A phenylalanine, flanked on its strand by a proline and a leucine, marks a greasy patch on this target, a DUF5680 domain-containing protein from Yersiniaceae. Polar and charged residues line the neighbouring strands. The binder was a nanobody, numbered sequentially along its chain.

Target: MDNHQLAQFIVAAKKATYASQDDNFSQRPLLPGSKYLTFEKPPFFYCDTYFGMSNFAGQEVVYYQDIPIWSMCYRGGVISAENTHNIYVFLRKALMSVPLFAPFRGIPFLCEGELQYLNKYVGDIENFSGEEYINQNADLVYRLTYIGGLLS

Starting nanobody: QVQLVESGGGSVQAGGSLRLSCAASGYSSSLAAMGWFRQAPGKEREGVAALWIESGSTYYADSVKGRFTVSLDNAKNTVYLQMNSLKPEDTALYYCAAYIEYQEPGSPPDLKFYWGQGTQVTVSA

The two are predicted to dock like this:
């Protein structure tokens, strides 16, 4: 298993789980009060466990042959309650364009109408951290911080 | 007051080249990223290219990869967009964009987005 195979799997998993935002996969929470999304393409398995809605936190884990090999933790949400729906619709568009070279969050830069998405990170699939932002006109309306990498 | 001054637009035949410039000034905080987006008549704005200041990393939309190059002169806080092999589909109003990070002690950083008035690029068949 190499980093290219891992990146391909992560991209597939994120697109599959984001397309299934309405819980077309697992409905049973892994932890009380959490949401739990999975994607499998043996020998790889992906899960995402998170809490909250407009402000949320969670963790993604990738397993290879039942051994956890990669993880990403995240914390984020909207800055104000106004326009929350449109912000998350736009965020989903950015996340659906997750790039193979940086399979952490969304496309590095996206604009639509008054909304702009920026994904700023350091490192690579082995060890990374970053932040993603959405601005409406000039003002920041959404922020998320993430960190992750390979497990051993 | 944040100012973004674009230049370098104009008319060119298909296959030609243009170089856009955008100088950013009027801020006392960190410039986090600069880039370009464009809007053709009757179409939505789209991101064209971006450059992250601290890492030097770049991003390009699929429609311009291999033809456009974004670069930065850090000393002048000026971003450039070199546009080669231009096509009629590249005709649009091109806007410079800047993300400026404002950091206060004890607070999460704030990020403001600014754009210029745009510079017209017209590519004739």
């Amino acid at each position: 298993m190499d980093n290219h195979q891992l990146a391909q799997f992560i991209v597939a998993a994120k697109k599959a789980t984001y397309a299934s935002q309405d819980d077309n996969f697992s409905q049973r929470p892994l932890l009380p009060g959490s949401k739990y999304l999975t994607f499998e393409k043996p020998p790889f398995f992906y899960c995402d466990t998170y809490f909250g809605m407009s402000n949320f936190a969670g963790q993604e884990v990738v397993y290879y042959q039942d051994i956890p090999i990669w993880s990403m933790c995240y914390r984020g949400g909207v800055i104000s309650a106004e326009n929350t729906h449109n912000i998350y619709v736009f965020l989903r568009k950015a996340l659906m364009s997750v790039p193979l070279f940086a399979p952490f969050r969304g496309i590095p830069f996206l604009c639509e109408g008054e909304l702009q998405y920026l994904n700023k990170y350091v490192g690579d699939i082995e060890n990374f951290s970053g932040e993603e932002y959405i601005n409406q006109n000039a003002d920041l309306v959404y922020r998320l911080t993430y960190i992750g990498g390979l497990l051993s | 007051q944040v100012q973004l001054v674009e230049s370098g637009g104009g008319s060119v035949q298909a296959g030609g080249s243009l170089r856009l410039s955008c100088a950013a000034s009027g801020y006392s905080s960190s410039l986090a990223a600069m880039g370009w987006f464009r809007q053709a008549p009757g179409k939505e704005r789209e991101g064209v290219a971006a450059l992250w200041i601290e890492s030097g990393s770049t991003y390009y939309a699929d429609s311009v990869k291999g033809r456009f190059t974004v670069s930065l002169d850090n000393a002048k806080n000026t971003v450039y967009l070199q546009m080669n092999s231009l096509k009629p589909e590249d005709t649009a109003l091109y806007y410079c964009a800047a993300y400026i990070e404002y950091q206060e002690p004890g607070s999460p950083p704030d990020l403001k987005f600014y754009w210029g008035q745009g510079t017209q690029v017209t590519v004739s068949a």

All structures and outcomes were computed, not measured, with each effect judged by comparing predicted interfaces. Each mutant was built on and compared with the template, the best design up to that point.

## Mutant 1

A32E/Q103R/K112R/F113T changed CDR1 and CDR3. Binder A32 and Q103 had no steady contacts, K112 paired with target D139, and F113 lay against target Q116 and N135.

The mutant came out far ahead in the prediction and became the template. E32 and R103 formed salt bridges to target K120 and E131, and R112 kept the one to D139. T113 hydrogen-bonded to target Q116, N135 and the N137 backbone, retaining a backbone bond with A138. Matched charges and a hydroxyl among amides probably helped, though no swap was isolated.

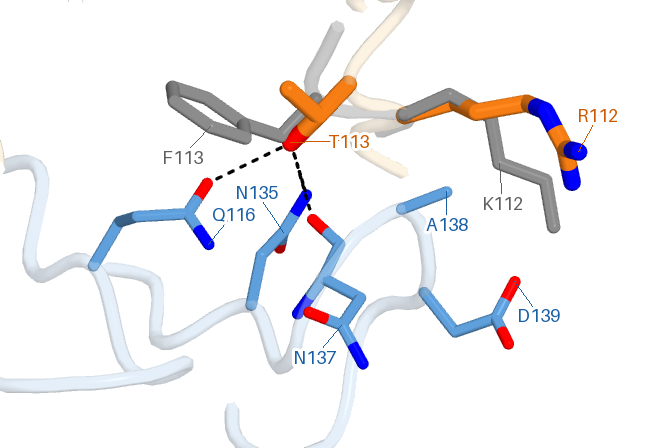
F113T and K112R near target Q116, N135 and D139, with old side chains gray, new ones orange and target residues blue. Dashes in these pictures mark polar contacts in a single prediction; the text goes by what most predictions agree on, which may be fewer bonds.

## Mutant 2

Y59V/E101I/R103Y/P109K altered CDR2 and CDR3. Binder Y59 rested on target F109 and L110, E101 and R103 paired with target K120 and E131, and binder P109 touched target E131 and Y133.

It scored far below the template and could not be placed with confidence. Removing two salt bridges may have contributed.

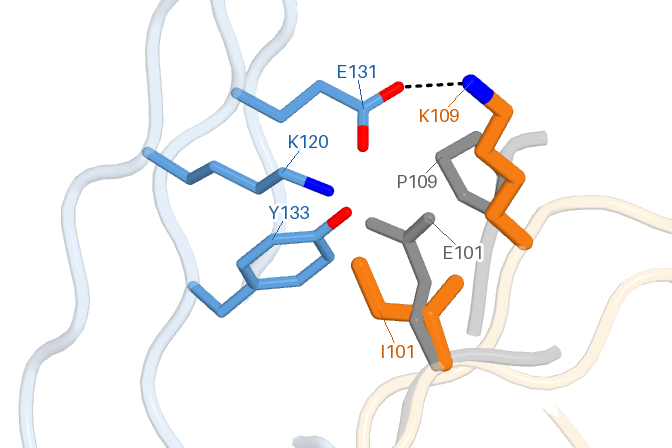
P109K and E101I beside target K120, E131 and Y133.

## Mutant 3

P108Y/L111F/R112Y put three aromatics into CDR3. Binder P108 had touched target R143, L111 sat against target L118 and Y133, and R112 paired with target D139.

By the model, binding became much less likely. No reliable pose emerged, perhaps because the rings crowded the loop.

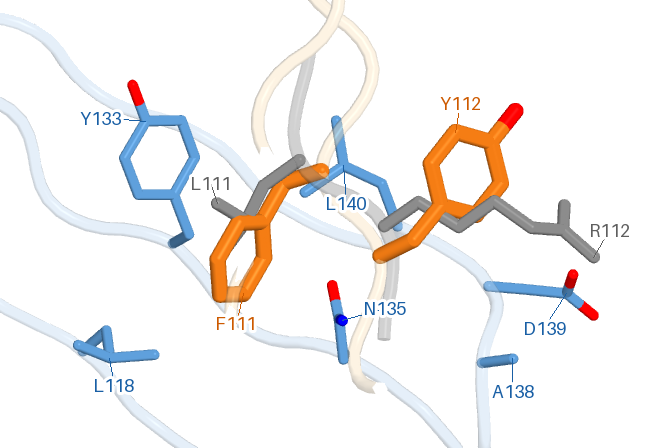
L111F and R112Y near target L118, Y133 and D139.

## Mutant 4

A50M/S57L/Y59K/T113Q changed three CDR2 residues and one in CDR3. Binder A50 and Y59 touched target F109, S57 had no steady partner, and T113 bonded to target Q116, N135 and N137.

This mutant fell far behind in the prediction, its placement uncertain. Both the greasy patch and the polar network may have been disturbed.

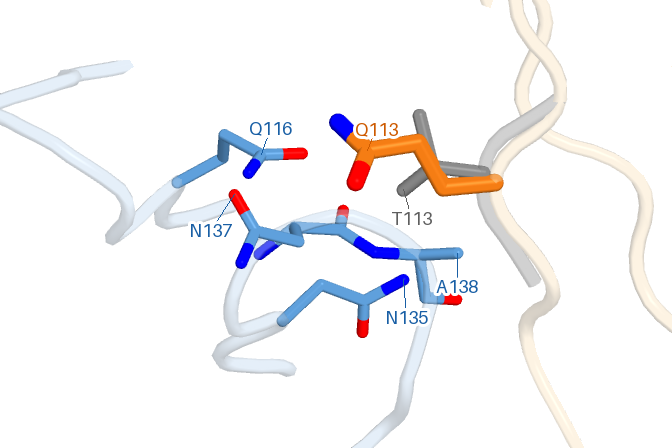
T113Q, laid onto the template's pose, near target Q116, N135, N137 and A138.

## Mutant 5

Y99I replaced a CDR3 tyrosine that lay against target F109 and L118 and hydrogen-bonded to Q116.

A much weaker binder was expected, and the model found no convincing pose. Tyrosine probably suits this boundary between greasy and polar surface because it offers both a ring and a hydroxyl.

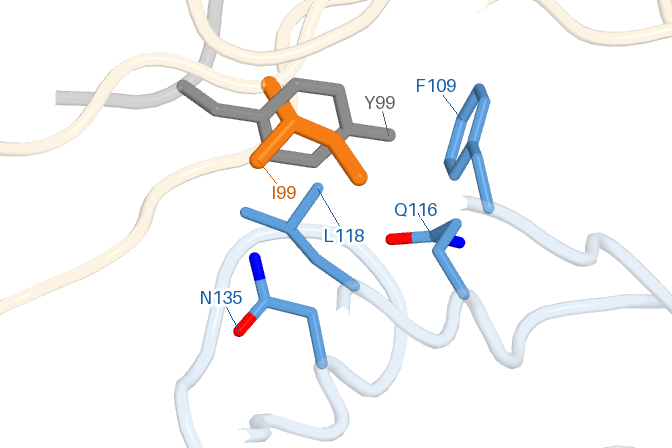
Y99I beside target F109, Q116 and L118.

## Mutant 6

L111P changed the CDR3 leucine that touched target L118 and Y133 and bonded through its backbone to N135.

The swap was expected to reduce affinity sharply and left the pose unresolved. Proline lacks a backbone NH and leucine's reach, and either could matter.

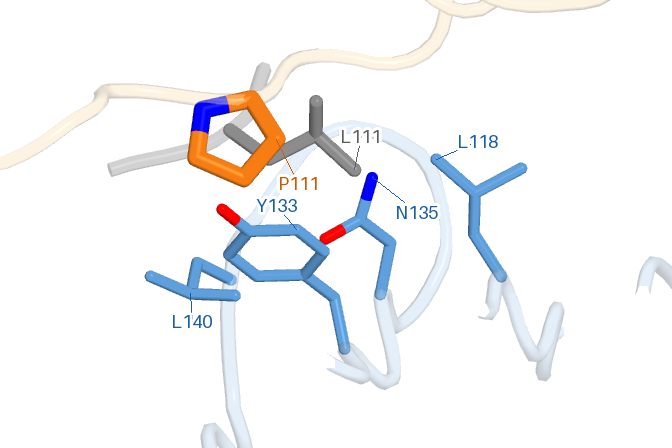
L111P near target L118, Y133 and N135.

## Mutant 7

L111V shortened the same binder leucine, which spanned target L118 and Y133.

It scored far below the template. Valine kept Y133 and the backbone bond to N135 but lost L118, while binder P109 slipped off Y133. The backbone bond alone was apparently insufficient, and side-chain length or shape mattered too.

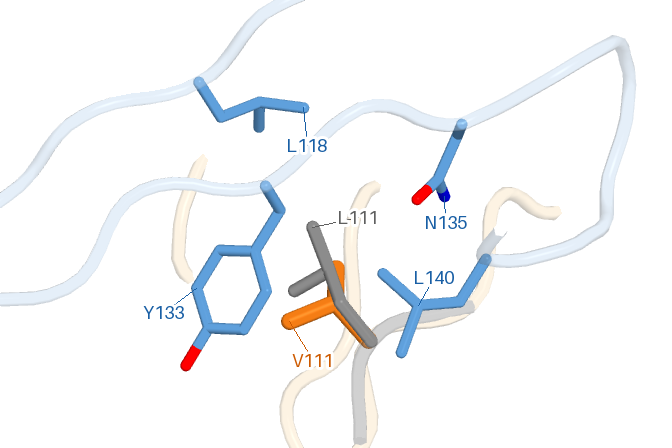
L111V beside target L118, Y133 and N135.

## Mutant 8

S57R/E101M/R103K/D110F touched CDR2 and CDR3. Binder S57 had no steady contact, E101 and R103 paired with target K120 and E131, and D110 grazed target L140 and R143.

The mutant came out behind in the prediction. R57 bonded to target Y121, M101 lay on Y133 and F110 reached L140, but K103 found no partner. The new contacts seemingly failed to repay two lost salt bridges.

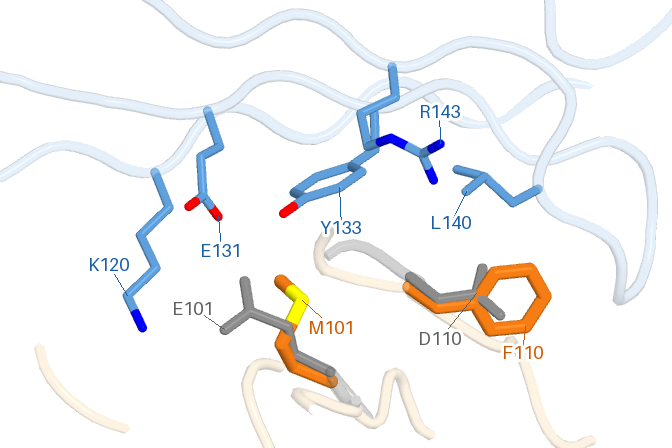
E101M and D110F near target K120, Y133 and L140.

## Mutant 9

E32T/Y59L/D110R/L111V spanned all three CDRs. Binder E32 paired with target K120, Y59 covered target F109 and L110, D110 brushed target R143, and L111 touched target L118 and Y133.

The model rated it far less likely to bind and gave no dependable pose. L111V had been costly alone, so the other swaps could not be judged.

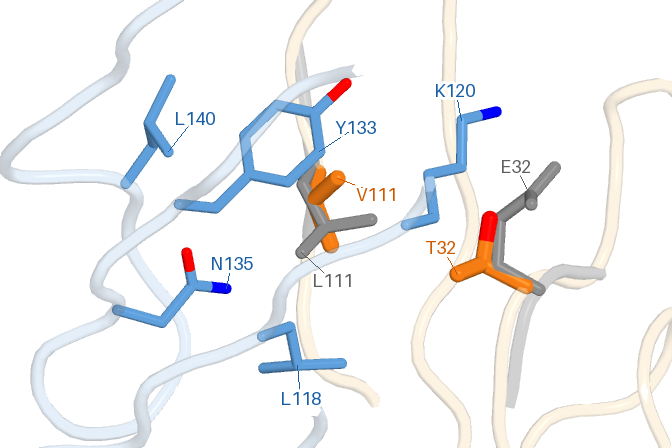
L111V and E32T, laid onto the template's pose, near target L118, K120 and Y133.

## Mutant 10

W52V shrank a CDR2 tryptophan that leaned on target L118, N119 and K120 and bonded to the target's P108 backbone.

This swap was expected to enhance affinity, and the mutant became the template. Valine touched target P108 and L118, binder S57 reached the same proline, and binder E101 settled against target K120 and Y133. The smaller side chain may have let its neighbours seat more closely.

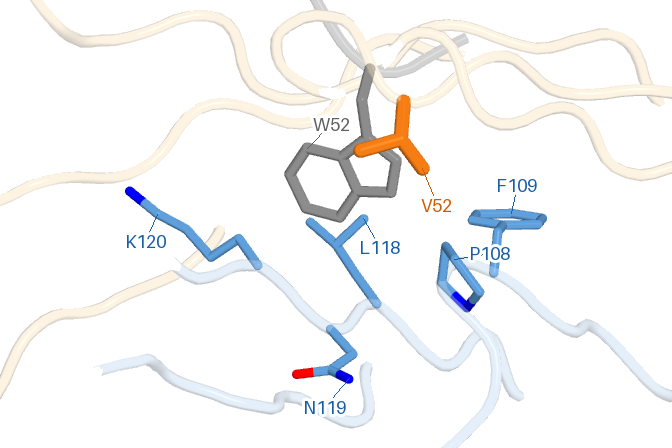
W52V beside target P108, L118 and K120.

## Mutant 11

E32D/D110N/L111I/T113L changed CDR1 and CDR3. Binder E32 paired with target K120, D110 made only glancing contacts, L111 touched target L118 and Y133, and T113 bonded to target Q116, N135 and N137.

It scored below the template. D32 kept the salt bridge, but I111 traded target L118 for L140, and L113 lost those three hydrogen bonds. Binder E101 also left target Y133. Any of these losses could have contributed.

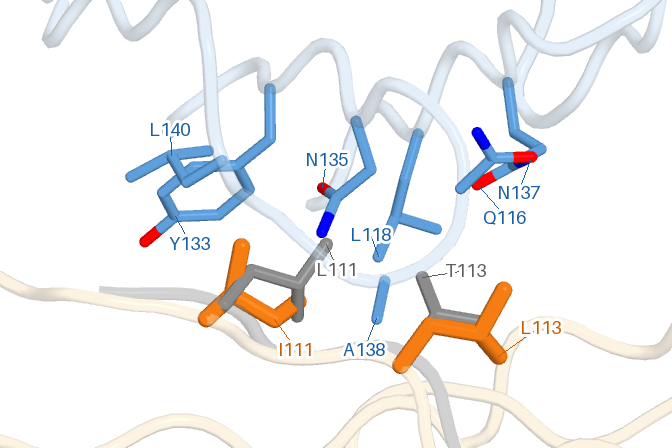
L111I and T113L near target Q116, L118, Y133 and N135.

## Mutant 12

S55I/S57F/E104D replaced two CDR2 serines and a CDR3 glutamate. Only S57 had a steady contact, with target P108.

The mutant was expected to be a stronger binder and became the template. I55 lay against target P108 and Y121, F57 covered target F101, I107, P108 and F109, and D104 had no steady partner. Wider burial of the greasy patch was the likely reason.

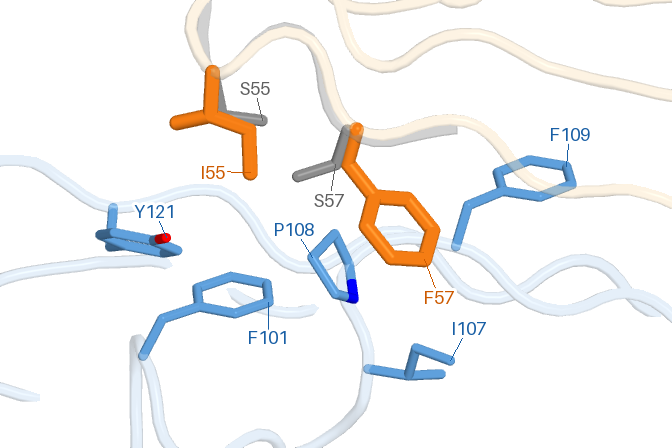
S57F and S55I near target F101, I107, P108, F109 and Y121.

## Mutant 13

T113K replaced the CDR3 threonine bonded to target Q116, N135, N137 and A138.

It finished behind in the prediction. Of those hydrogen bonds, lysine kept only the one to Q116, and binder W115 lost target N137. A short hydroxyl-bearing side chain probably fits this polar niche more snugly.

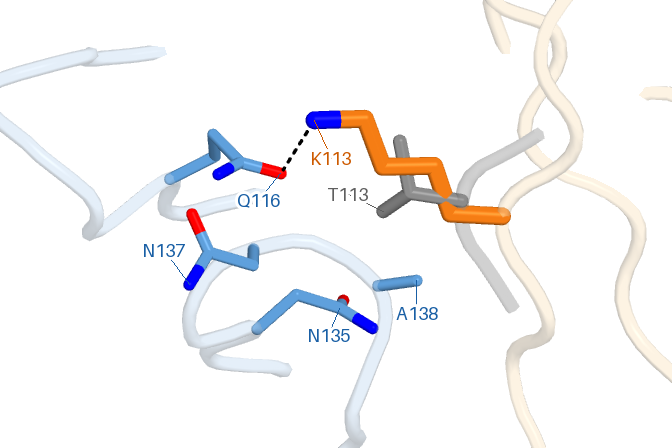
T113K beside target Q116, N135, N137 and A138.

## Mutant 14

V52W/Y59L/R103Y/P108Q altered CDR2 and CDR3. Binder V52 touched target P108 and L118, Y59 lay along target F109, L110 and C111, R103 paired with target E131, and binder P108 met target R143.

Predicted binding was far weaker, with no trustworthy pose. Undoing W52V and removing a salt bridge were plausible causes.

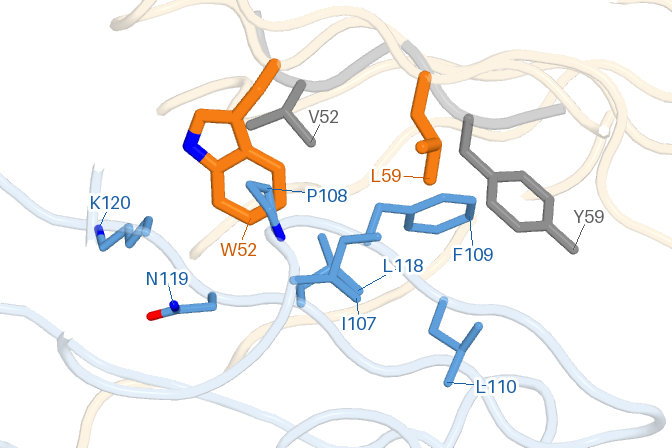
V52W and Y59L near target P108, F109, L110 and L118.

## Mutant 15

I55F/F57V/Y59A reshaped CDR2. Binder I55 touched target P108 and Y121, F57 spread over the greasy patch, and Y59 covered target F109, L110 and C111.

It scored far below the template. F55 kept only target Y121, V57 kept only target P108, and A59 merely grazed F109. Binder T113 also lost bonds to target N137 and A138. Uncovering the patch probably loosened the wider interface.

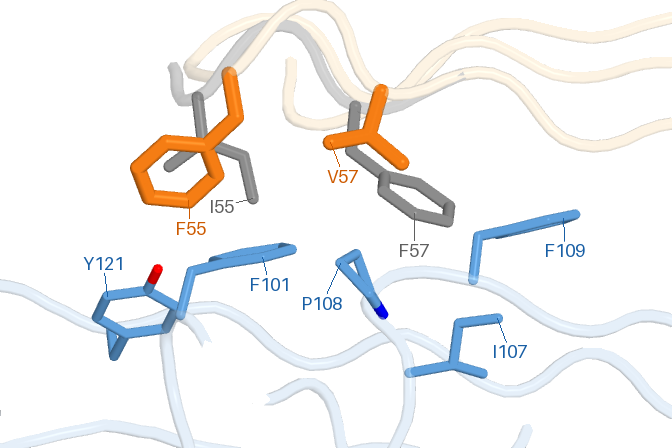
F57V and I55F near target F101, P108, F109 and Y121.

## Mutant 16

A33Y enlarged a CDR1 alanine that only brushed target L118.

The mutant came out far behind in the prediction. Tyrosine pressed on L118 and bonded to the target backbone at N119 and K120, but binder V52, F57 and E101 lost contact with target L118, F109 and Y133, respectively. Its bulk may have displaced better-fitting neighbours.

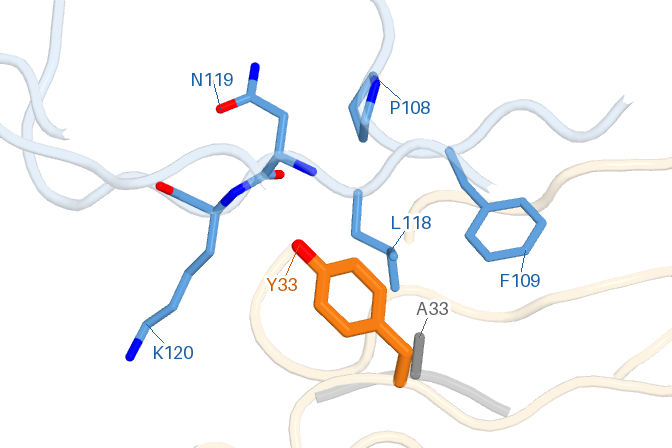
A33Y beside target L118, N119 and K120.

## Mutant 17

A50I/V52F/I55L/R112Y changed CDR2 and CDR3. Binder A50 touched target F109, V52 and I55 flanked target P108, and R112 paired with target D139.

It scored about level with the template, which was retained. I50 and L55 preserved their predecessors' contacts, F52 added target F109, and Y112 gave up the salt bridge. Binder F57 lost F109, so gains and losses may have cancelled.

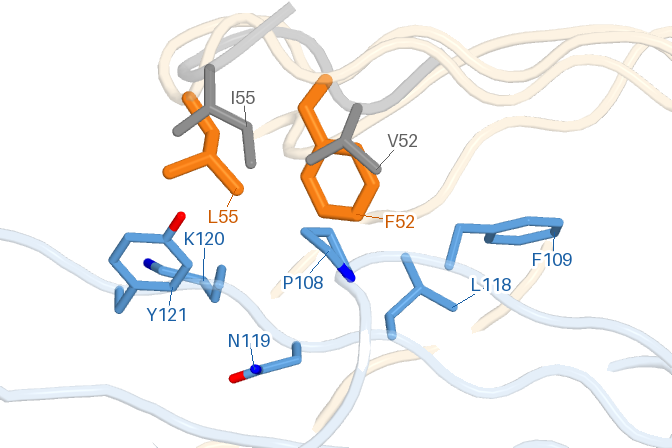
V52F and I55L near target P108, F109, L118 and Y121.

## The design and its target

The best design was mutant 12, carrying A32E/W52V/S55I/S57F/Q103R/E104D/K112R/F113T. It scored far above the starting nanobody and had a confidently predicted interface.

Final nanobody: QVQLVESGGGSVQAGGSLRLSCAASGYSSSLEAMGWFRQAPGKEREGVAALVIEIGFTYYADSVKGRFTVSLDNAKNTVYLQMNSLKPEDTALYYCAAYIEYRDPGSPPDLRTYWGQGTQVTVSA

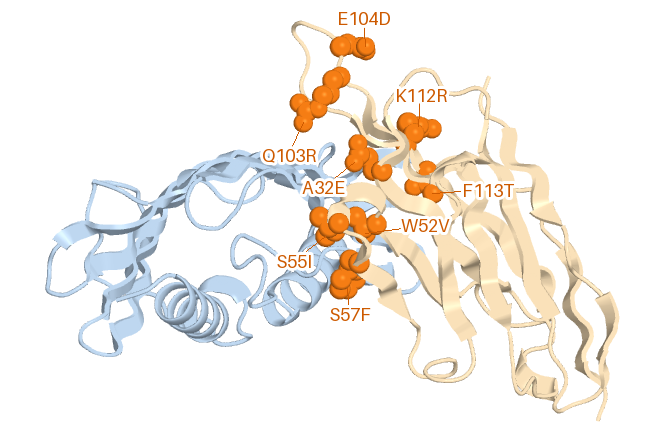
The final complex, with the target pale blue, the binder pale orange and side chains that differ from the start as orange spheres.

The predictions favored broad hydrophobic cover around target P108 and F109, with aliphatic residues at binder 52 and 55 and aromatics at 57 and 59. Phenylalanine at 52 was tolerated alongside other swaps. Single swaps supported tyrosine at binder 99 for target F109 and Q116, leucine at 111 for target L118 and Y133, and threonine at 113 for target Q116 and N135.

Evidence on charge came from combined swaps, and favored acids at binder 32 and 101 for target K120 and arginine at 103 for target E131. The salt bridge from binder 112 to target D139 appeared more negotiable. The predictions argued against a bulky ring at binder 33, tryptophan at 52, isoleucine at 99, valine or proline at 111, lysine at 113, and shrinking the aromatics at 57 and 59 together.